Biochemist: The target is a cyanobacterial protein containing a polymerase nucleotidyl transferase domain: MNPKIQQIIQKLKTEFEQLYQNRLVTLILFGSQARGDADIGSDIDVLVVLKGTVQVGQEIKRTGQLIADLSLQNNEVINCIFMEENRFLHRQGPLLRNIRKEGILL

The starting minibinder has 73 residues: ESREAYFARKGKEIVRRSIENYPGDEEAIIAQAELNLDIYFKRQIRAGFAKAALRAKAAVLKFLEEELERLRQ

This is the structural model for those sequences.
């Protein structure tokens, strides 16, 4: 994985750990960065798994400034997907199949 | 393919992925798409392509509205 991408991910991890504390279950890198087939301009795709009920739109709004600042400061696109722990553990579907296959625990 | 057309195509991909990631959750779709589009087009403006980026962004925001209306039907 590109050292620049590693630094961005470490900063994102630190910020989300501070924001969510014990509510944060896991962060998973997925998509082209995780598969190793990223090209110039590929997104940094991260799954954010949280305890309890998750109102996804509200979590996107809560974290939007952080994500935008980090993305623009590094000239990358960080795409975070928020999900309840229960859904992550028990639900099926193309997204979760891909993440379970290719995802990298951060 | 023009710069504007390329940017619009990429922006529409962002919209489609937001819909795919949060099926049935309009608030999440809007929040995700608007955030990712804001980041993407600001990057293109900073790269020196402001005119093409702003024209493409307008087209993509209209596309987002059309897709949301289609999903409500």
């Amino acid at each position: 994985m590109n050292p620049k991408i590693q630094q961005i991910i470490q900063k994102l991890k630190t910020e989300f750990e501070q924001l969510y504390q014990n509510r944060l279950v896991t962060l998973i890198l997925f998509g082209s960065q995780a598969r190793g087939d990223a090209d110039i301009g590929s997104d940094i795709d991260v799954l954010v798994v949280l305890k309890g009920t998750v109102q996804v739109g509200q979590e996107i709004k809560r974290t939007g400034q952080l994500i935008a600042d980090l993305s623009l400061q590094n000239n990358e696109v960080i795409n975070c997907i928020f999900m309840e722990e229960n859904r992550f553990l028990h639900r099926q579907g193309p997204l979760l199949r891909n993440i379970r296959k290719e995802g990298i625990l951060l | 393919e023009s710069r504007e057309a390329y940017f619009a195509r990429k922006g529409k991909e962002i919209v489609r992925r937001s819909i795919e990631n949060y099926p049935g959750d309009e608030e999440a779709i809007i929040a995700q798409a608007e955030l990712n589009l804001d980041i993407y087009f600001k990057r293109q403006i900073r790269a020196g392509f402001a005119k093409a980026a702003l024209r493409a962004k307008a087209a993509v925001l209209k596309f987002l509205e059309e897709e949301l209306e289609r999903l409500r039907q």

Where does it sit?

Structural biologist: Across target helices, strands and neighbouring loops. All structures and outcomes here come from computation, not experiment.

Biochemist: The starting design is our running best. Is the first step, asparagine in place of binder Arg17, favourable for binding?

Structural biologist: It is predicted to be neutral, and is not kept. The binder's first helix loses a salt bridge to target Asp43, apparently a dispensable one.

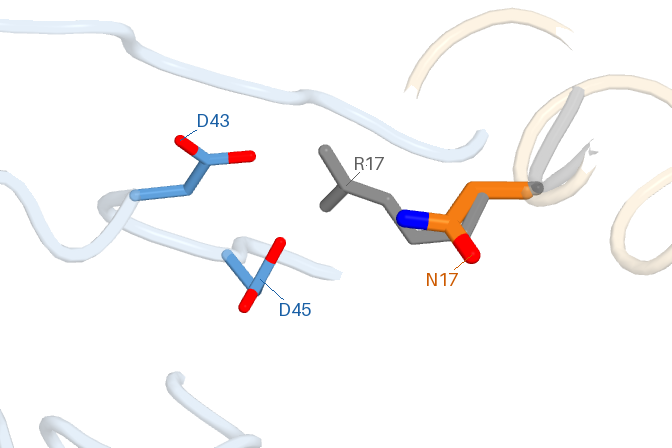
Asparagine (orange) in place of Arg17 (gray), near target Asp43 and Asp45 (blue). Each close-up shows one of several predicted models, with close polar atoms joined by dashes; the text counts only contacts that most of the models share.

Biochemist: With leucine in place of Asn21, phenylalanine in place of Tyr22 and aspartate in place of Glu27, does the binder hold on as well?

Structural biologist: No, its predicted hold is far weaker. Leu21 still meets target Ile81, but Phe22, lacking the hydroxyl, loses the hydrogen bond to target Phe82's backbone, along with packing on Ile60. The shorter Asp27 loses the salt bridge to target Lys61. Any of these could matter.

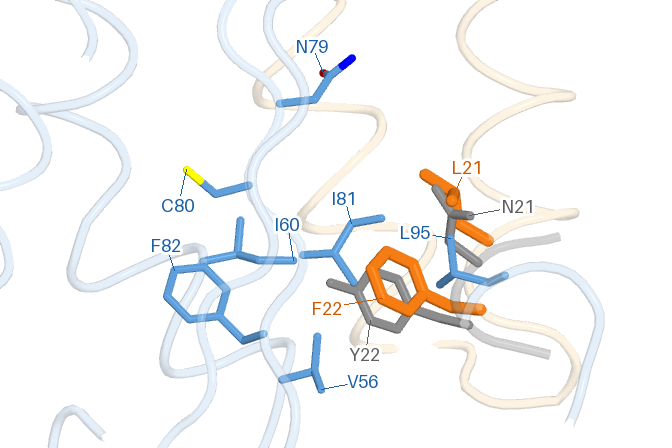
Phenylalanine in place of Tyr22 and leucine in place of Asn21, near target Val56, Ile81 and Phe82.

Biochemist: What's the verdict on leucine in place of Tyr22 alone?

Structural biologist: Unfavourable: weaker predicted binding. From its loop, tyrosine covers target Val56, Ile60 and Ile81, whereas leucine only grazes Val56. It probably lacks the reach, and cannot replace the hydrogen bond.

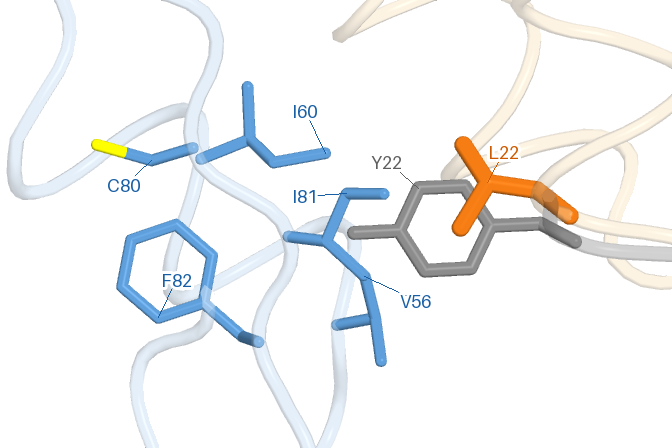
Leucine in place of Tyr22, near target Val56, Ile60 and Ile81.

Biochemist: Is asparagine in place of Leu35 favourable?

Structural biologist: No, it is predicted to be strongly unfavourable. Leu35, on the second helix, lies against target Gly64 and Ile67, and the variant has no reliable placement. A polar amide probably suits that nonpolar patch poorly.

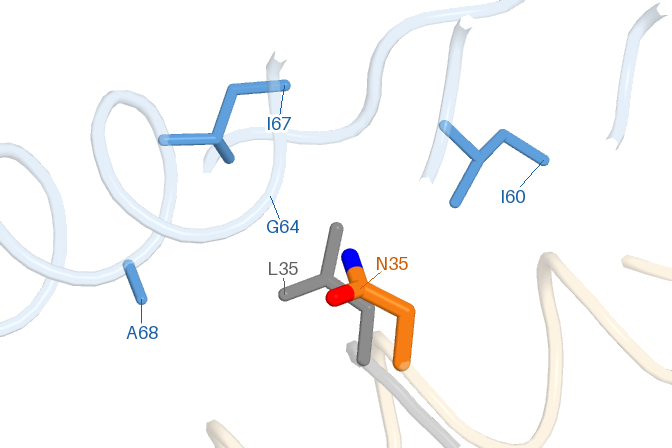
Asparagine in place of Leu35, near target Gly64 and Ile67.

Biochemist: Does the hold survive lysine in place of Asp25, isoleucine in place of Ala28 and glycine in place of Lys42?

Structural biologist: The modelled hold is much poorer. Originally, Asp25 brushes target Val56, Ala28 rests against it, and Lys42 meets target Leu72. The variant's position is uncertain, so contacts cannot single out a cause.

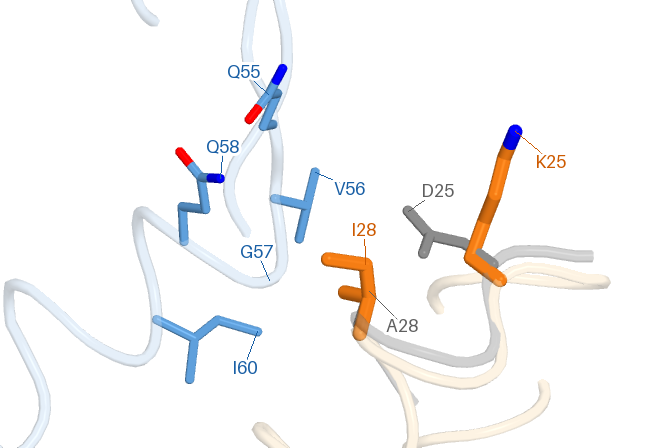
Isoleucine in place of Ala28 and lysine in place of Asp25, overlaid on the earlier pose near target Val56 and Gly57.

Biochemist: What's the verdict on leucine in place of both Asp25 and Ala31, with tyrosine in place of Asn36?

Structural biologist: Indifferent: no real predicted change, so the running best stands. Leu31 adds target Gly57, and Tyr36 trades a hydrogen bond with target Asn79 for bonds to the Ile78 and Cys80 backbone. It also touches target Ile67, which binder Leu35 loses. Gains and losses may cancel.

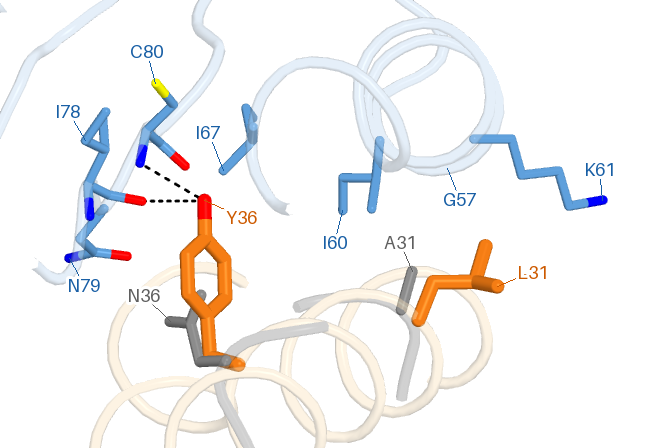
Tyrosine in place of Asn36 and leucine in place of Ala31, near target Gly57, Ile67 and Asn79.

Biochemist: Is tryptophan in place of Tyr22, with aspartate in place of Leu35, favourable?

Structural biologist: No, predicted binding is far worse, with no dependable pose. The larger ring may fit badly, or burying a charge beside target Gly64 may be costly.

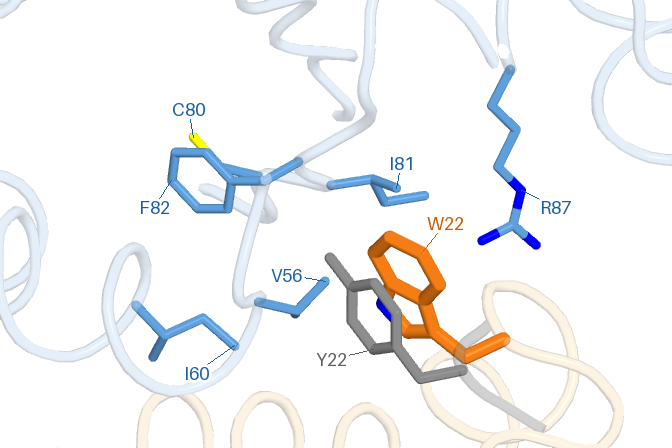
Tryptophan in place of Tyr22, near target Val56, Ile81 and Phe82.

Biochemist: With leucine in place of Ala31 and tryptophan in place of Tyr40, does it hold as well?

Structural biologist: Yes, even better in the prediction, and this becomes the running best. Leu31 keeps target Ile60 and Lys61 and adds Gly57. Trp40 reaches target Val77, where tyrosine had no lasting contact. Extra nonpolar packing along the second helix probably helps, though neither replacement is tested alone.

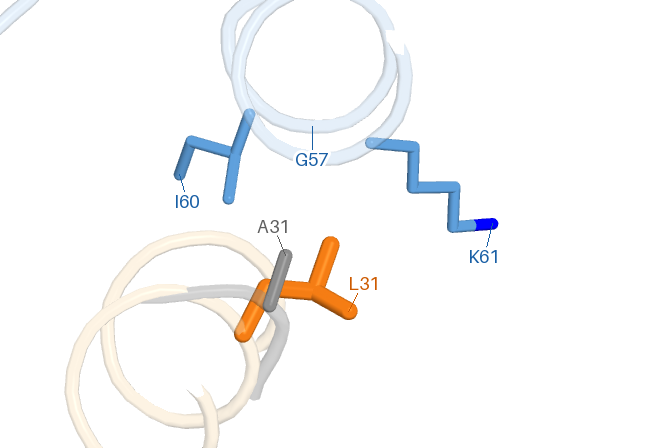
Leucine in place of Ala31, near target Gly57, Ile60 and Lys61.

Biochemist: Building on that, what's the verdict on leucine in place of Ala28?

Structural biologist: Unfavourable: much weaker predicted binding. Both side chains touch target Val56, so the contacts leave this unexplained. Perhaps only a small residue fits comfortably.

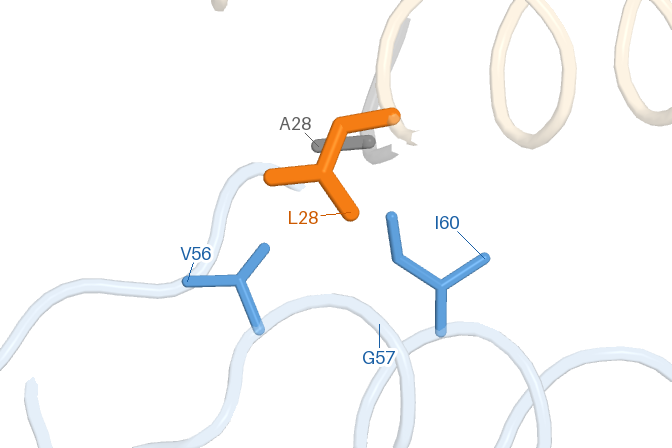
Leucine in place of Ala28, near target Val56, Gly57 and Ile60.

Biochemist: Is glutamine in place of Asn36 a favourable step?

Structural biologist: Yes, it is computed to be favourable and joins the running best. Asparagine touches target Val77 and hydrogen-bonds to Asn79; glutamine lies against Asn79 and bonds to the Ile78 backbone. Its extra methylene plausibly brings that strand's backbone within reach.

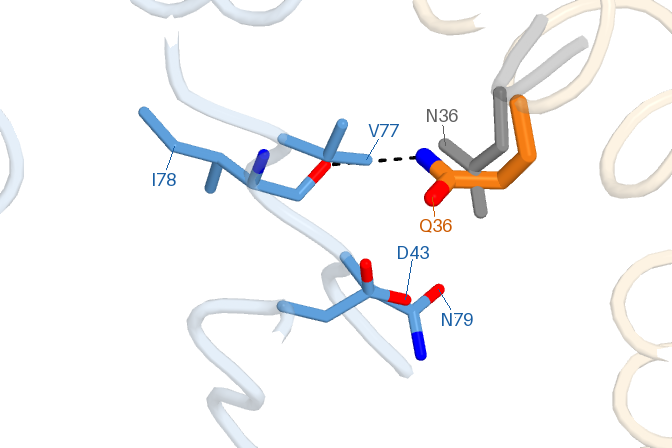
Glutamine in place of Asn36, near target Val77, Ile78 and Asn79.

Biochemist: Does it hold as well with asparagine in place of Gln32?

Structural biologist: No, it is expected to hold less well. Gln32, a helical turn away, bonds to target Asn79 and the Cys80 backbone. Asparagine keeps only the Asn79 bond, presumably being too short for both.

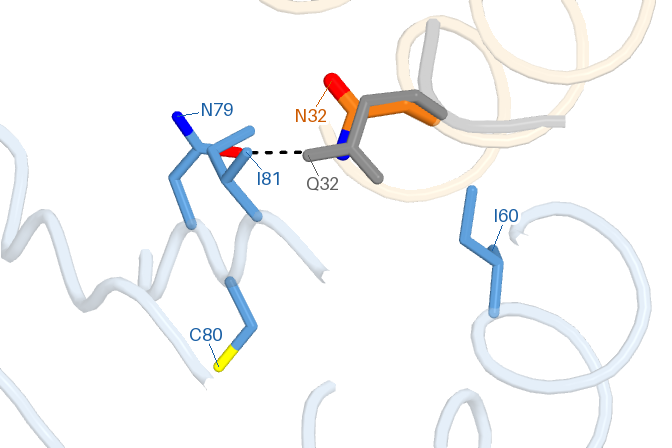
Asparagine in place of Gln32, near target Asn79 and Cys80.

Biochemist: What's the verdict on lysine in place of Ile14, arginine in place of Asn21 and glutamate in place of Arg43?

Structural biologist: Favourable: stronger predicted binding, and all three enter the running best. Position 14, previously without a steady partner, forms a salt bridge with target Asp43. Arg21 keeps target Ile81, adds Phe30 and Leu95, and pairs with Asp45. Glu43 exchanges hydrogen bonds to target Asn75 for one to the Glu76 backbone. Matching the acidic patch may help, but the credit cannot be divided.

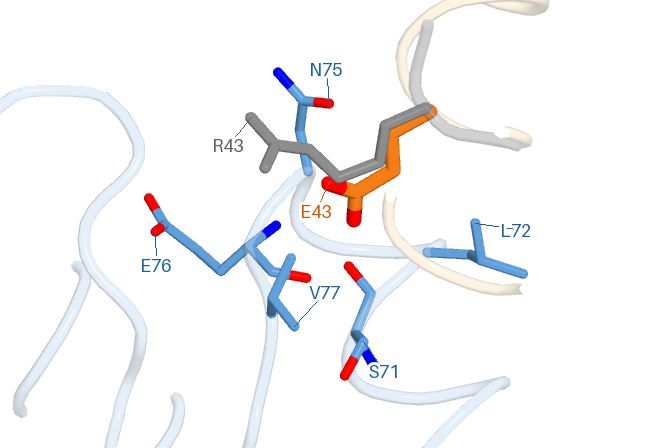
Glutamate in place of Arg43, near target Leu72, Asn75 and Glu76.

Biochemist: Is isoleucine back in place of Lys14, with histidine in place of Leu31, favourable?

Structural biologist: No, it is strongly unfavourable as modelled. Position 14 loses its salt bridge to target Asp43, and binder Gln36 loses a hydrogen bond to target Asn79. His31 keeps leucine's neighbours but may be too polar for them.

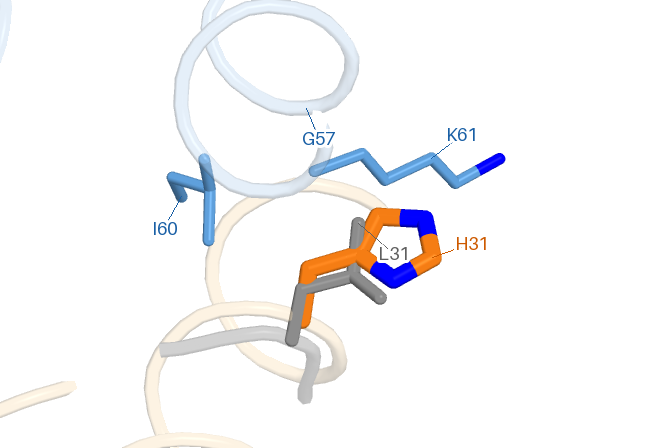
Histidine in place of Leu31, near target Gly57, Ile60 and Lys61.

Biochemist: With aspartate in place of both Glu27 and Ala28, and methionine in place of Ile39, does it hold as well?

Structural biologist: No, the predicted hold is far weaker and the placement uncertain. Binder Ile39 nestles among target Ile67, Ala68, Ser71 and Val77. Flexible methionine might fit there less well, or the aspartates might disturb contacts with target Lys61 and Val56.

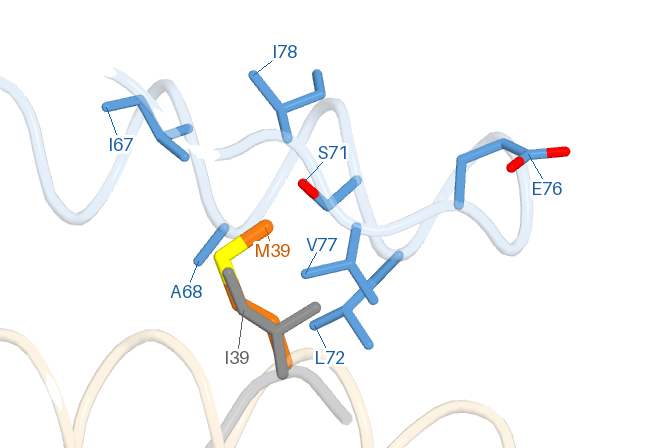
Methionine in place of Ile39, overlaid on the earlier pose near target Ile67, Ala68, Ser71 and Val77.

Biochemist: What's the verdict on lysine in place of Arg21, alanine in place of Ile39 and arginine in place of Lys51?

Structural biologist: Unfavourable: much weaker computed binding, without a trustworthy pose. Lysine lacks arginine's broad, flat tip, and alanine would remove much of isoleucine's packing; either could contribute. Binder Lys51, on the third helix, has no steady contact to lose.

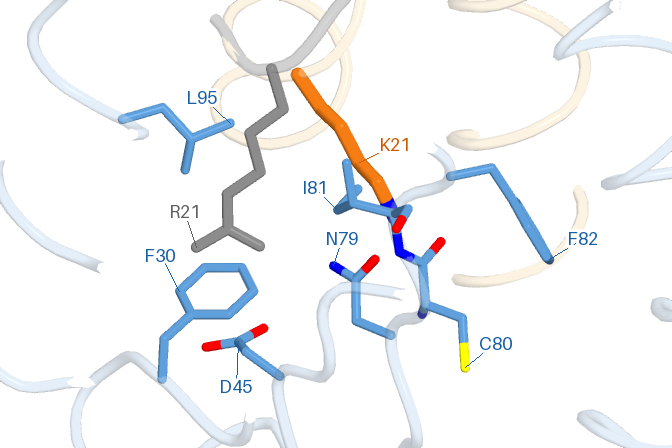
Lysine in place of Arg21, overlaid on the earlier pose near target Phe30, Asp45 and Leu95.

Biochemist: Is glutamine in place of Tyr22, with glutamate in place of Leu35, favourable?

Structural biologist: No, predicted binding falls sharply, and no clear arrangement emerges. Losing the ring beside target Ile81 and adding charge beside target Gly64 are both plausible causes.

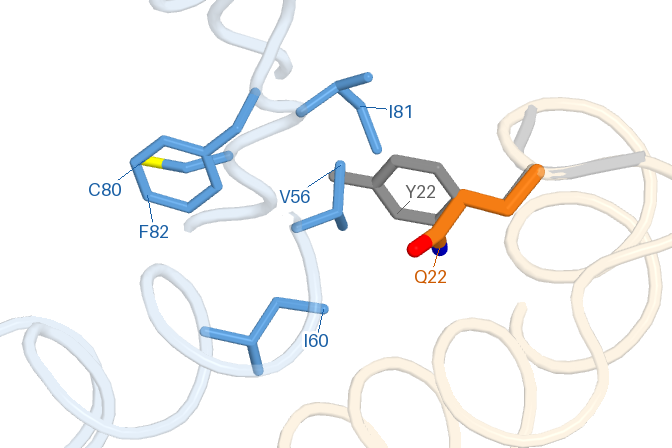
Glutamine in place of Tyr22, overlaid on the earlier pose near target Val56, Ile60 and Ile81.

Biochemist: Does it hold as well with methionine in place of Tyr22, asparagine in place of Leu35 and tryptophan in place of Arg46?

Structural biologist: No, far less well in the prediction, with no settled pose. Asn35 is already damaging alone in the starting design and may suffice here. That obscures the effects of Met22 and of replacing Arg46, which rests on target Leu72.

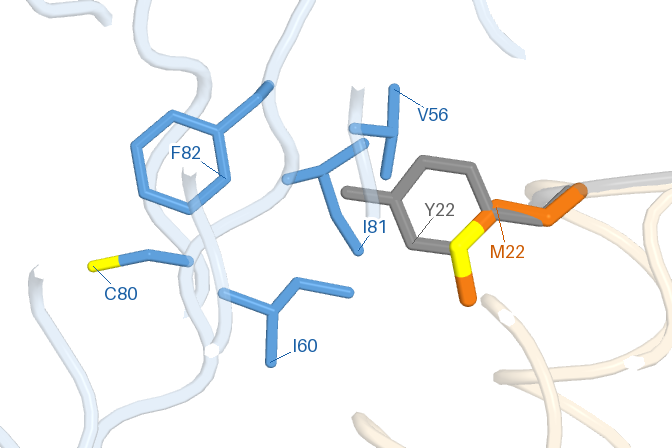
Methionine in place of Tyr22, overlaid on the earlier pose near target Val56, Ile60 and Ile81.

Biochemist: Which design is best overall?

Structural biologist: The one carrying Lys14, Arg21, Leu31, Gln36, Trp40 and Glu43. Its interface is confidently modelled, and its predicted binding is far better than at the start: ESREAYFARKGKEKVRRSIERYPGDEEAIILQAELQLDIWFKEQIRAGFAKAALRAKAAVLKFLEEELERLRQ

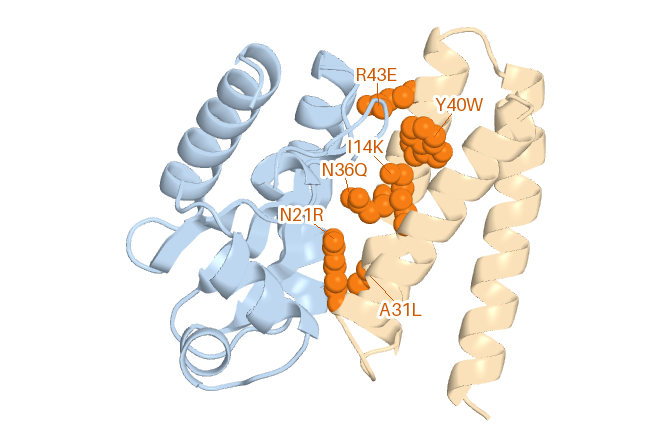
The final complex, with the target pale blue, the binder pale orange and the changed side chains as orange spheres.

Biochemist: What does this target want from a binder?

Structural biologist: The predictions favour a nonpolar face against the target's helices, with small Ala28 beside Leu31, Leu35 and Ile39. Binder Tyr22 supplies both a ring for packing and a hydroxyl for the target's backbone, while glutamines at 32 and 36 reach the strand around target Asn79.

They also favour, though only as parts of combined replacements, Lys14 and Arg21 facing target Asp43 and Asp45, Trp40 on target Val77, and Glu43 beside target Glu76; Leu31 carries the same caveat. They argue against bulk at binder position 28, polarity or charge at 35, a shorter amide at 32, and giving up Tyr22.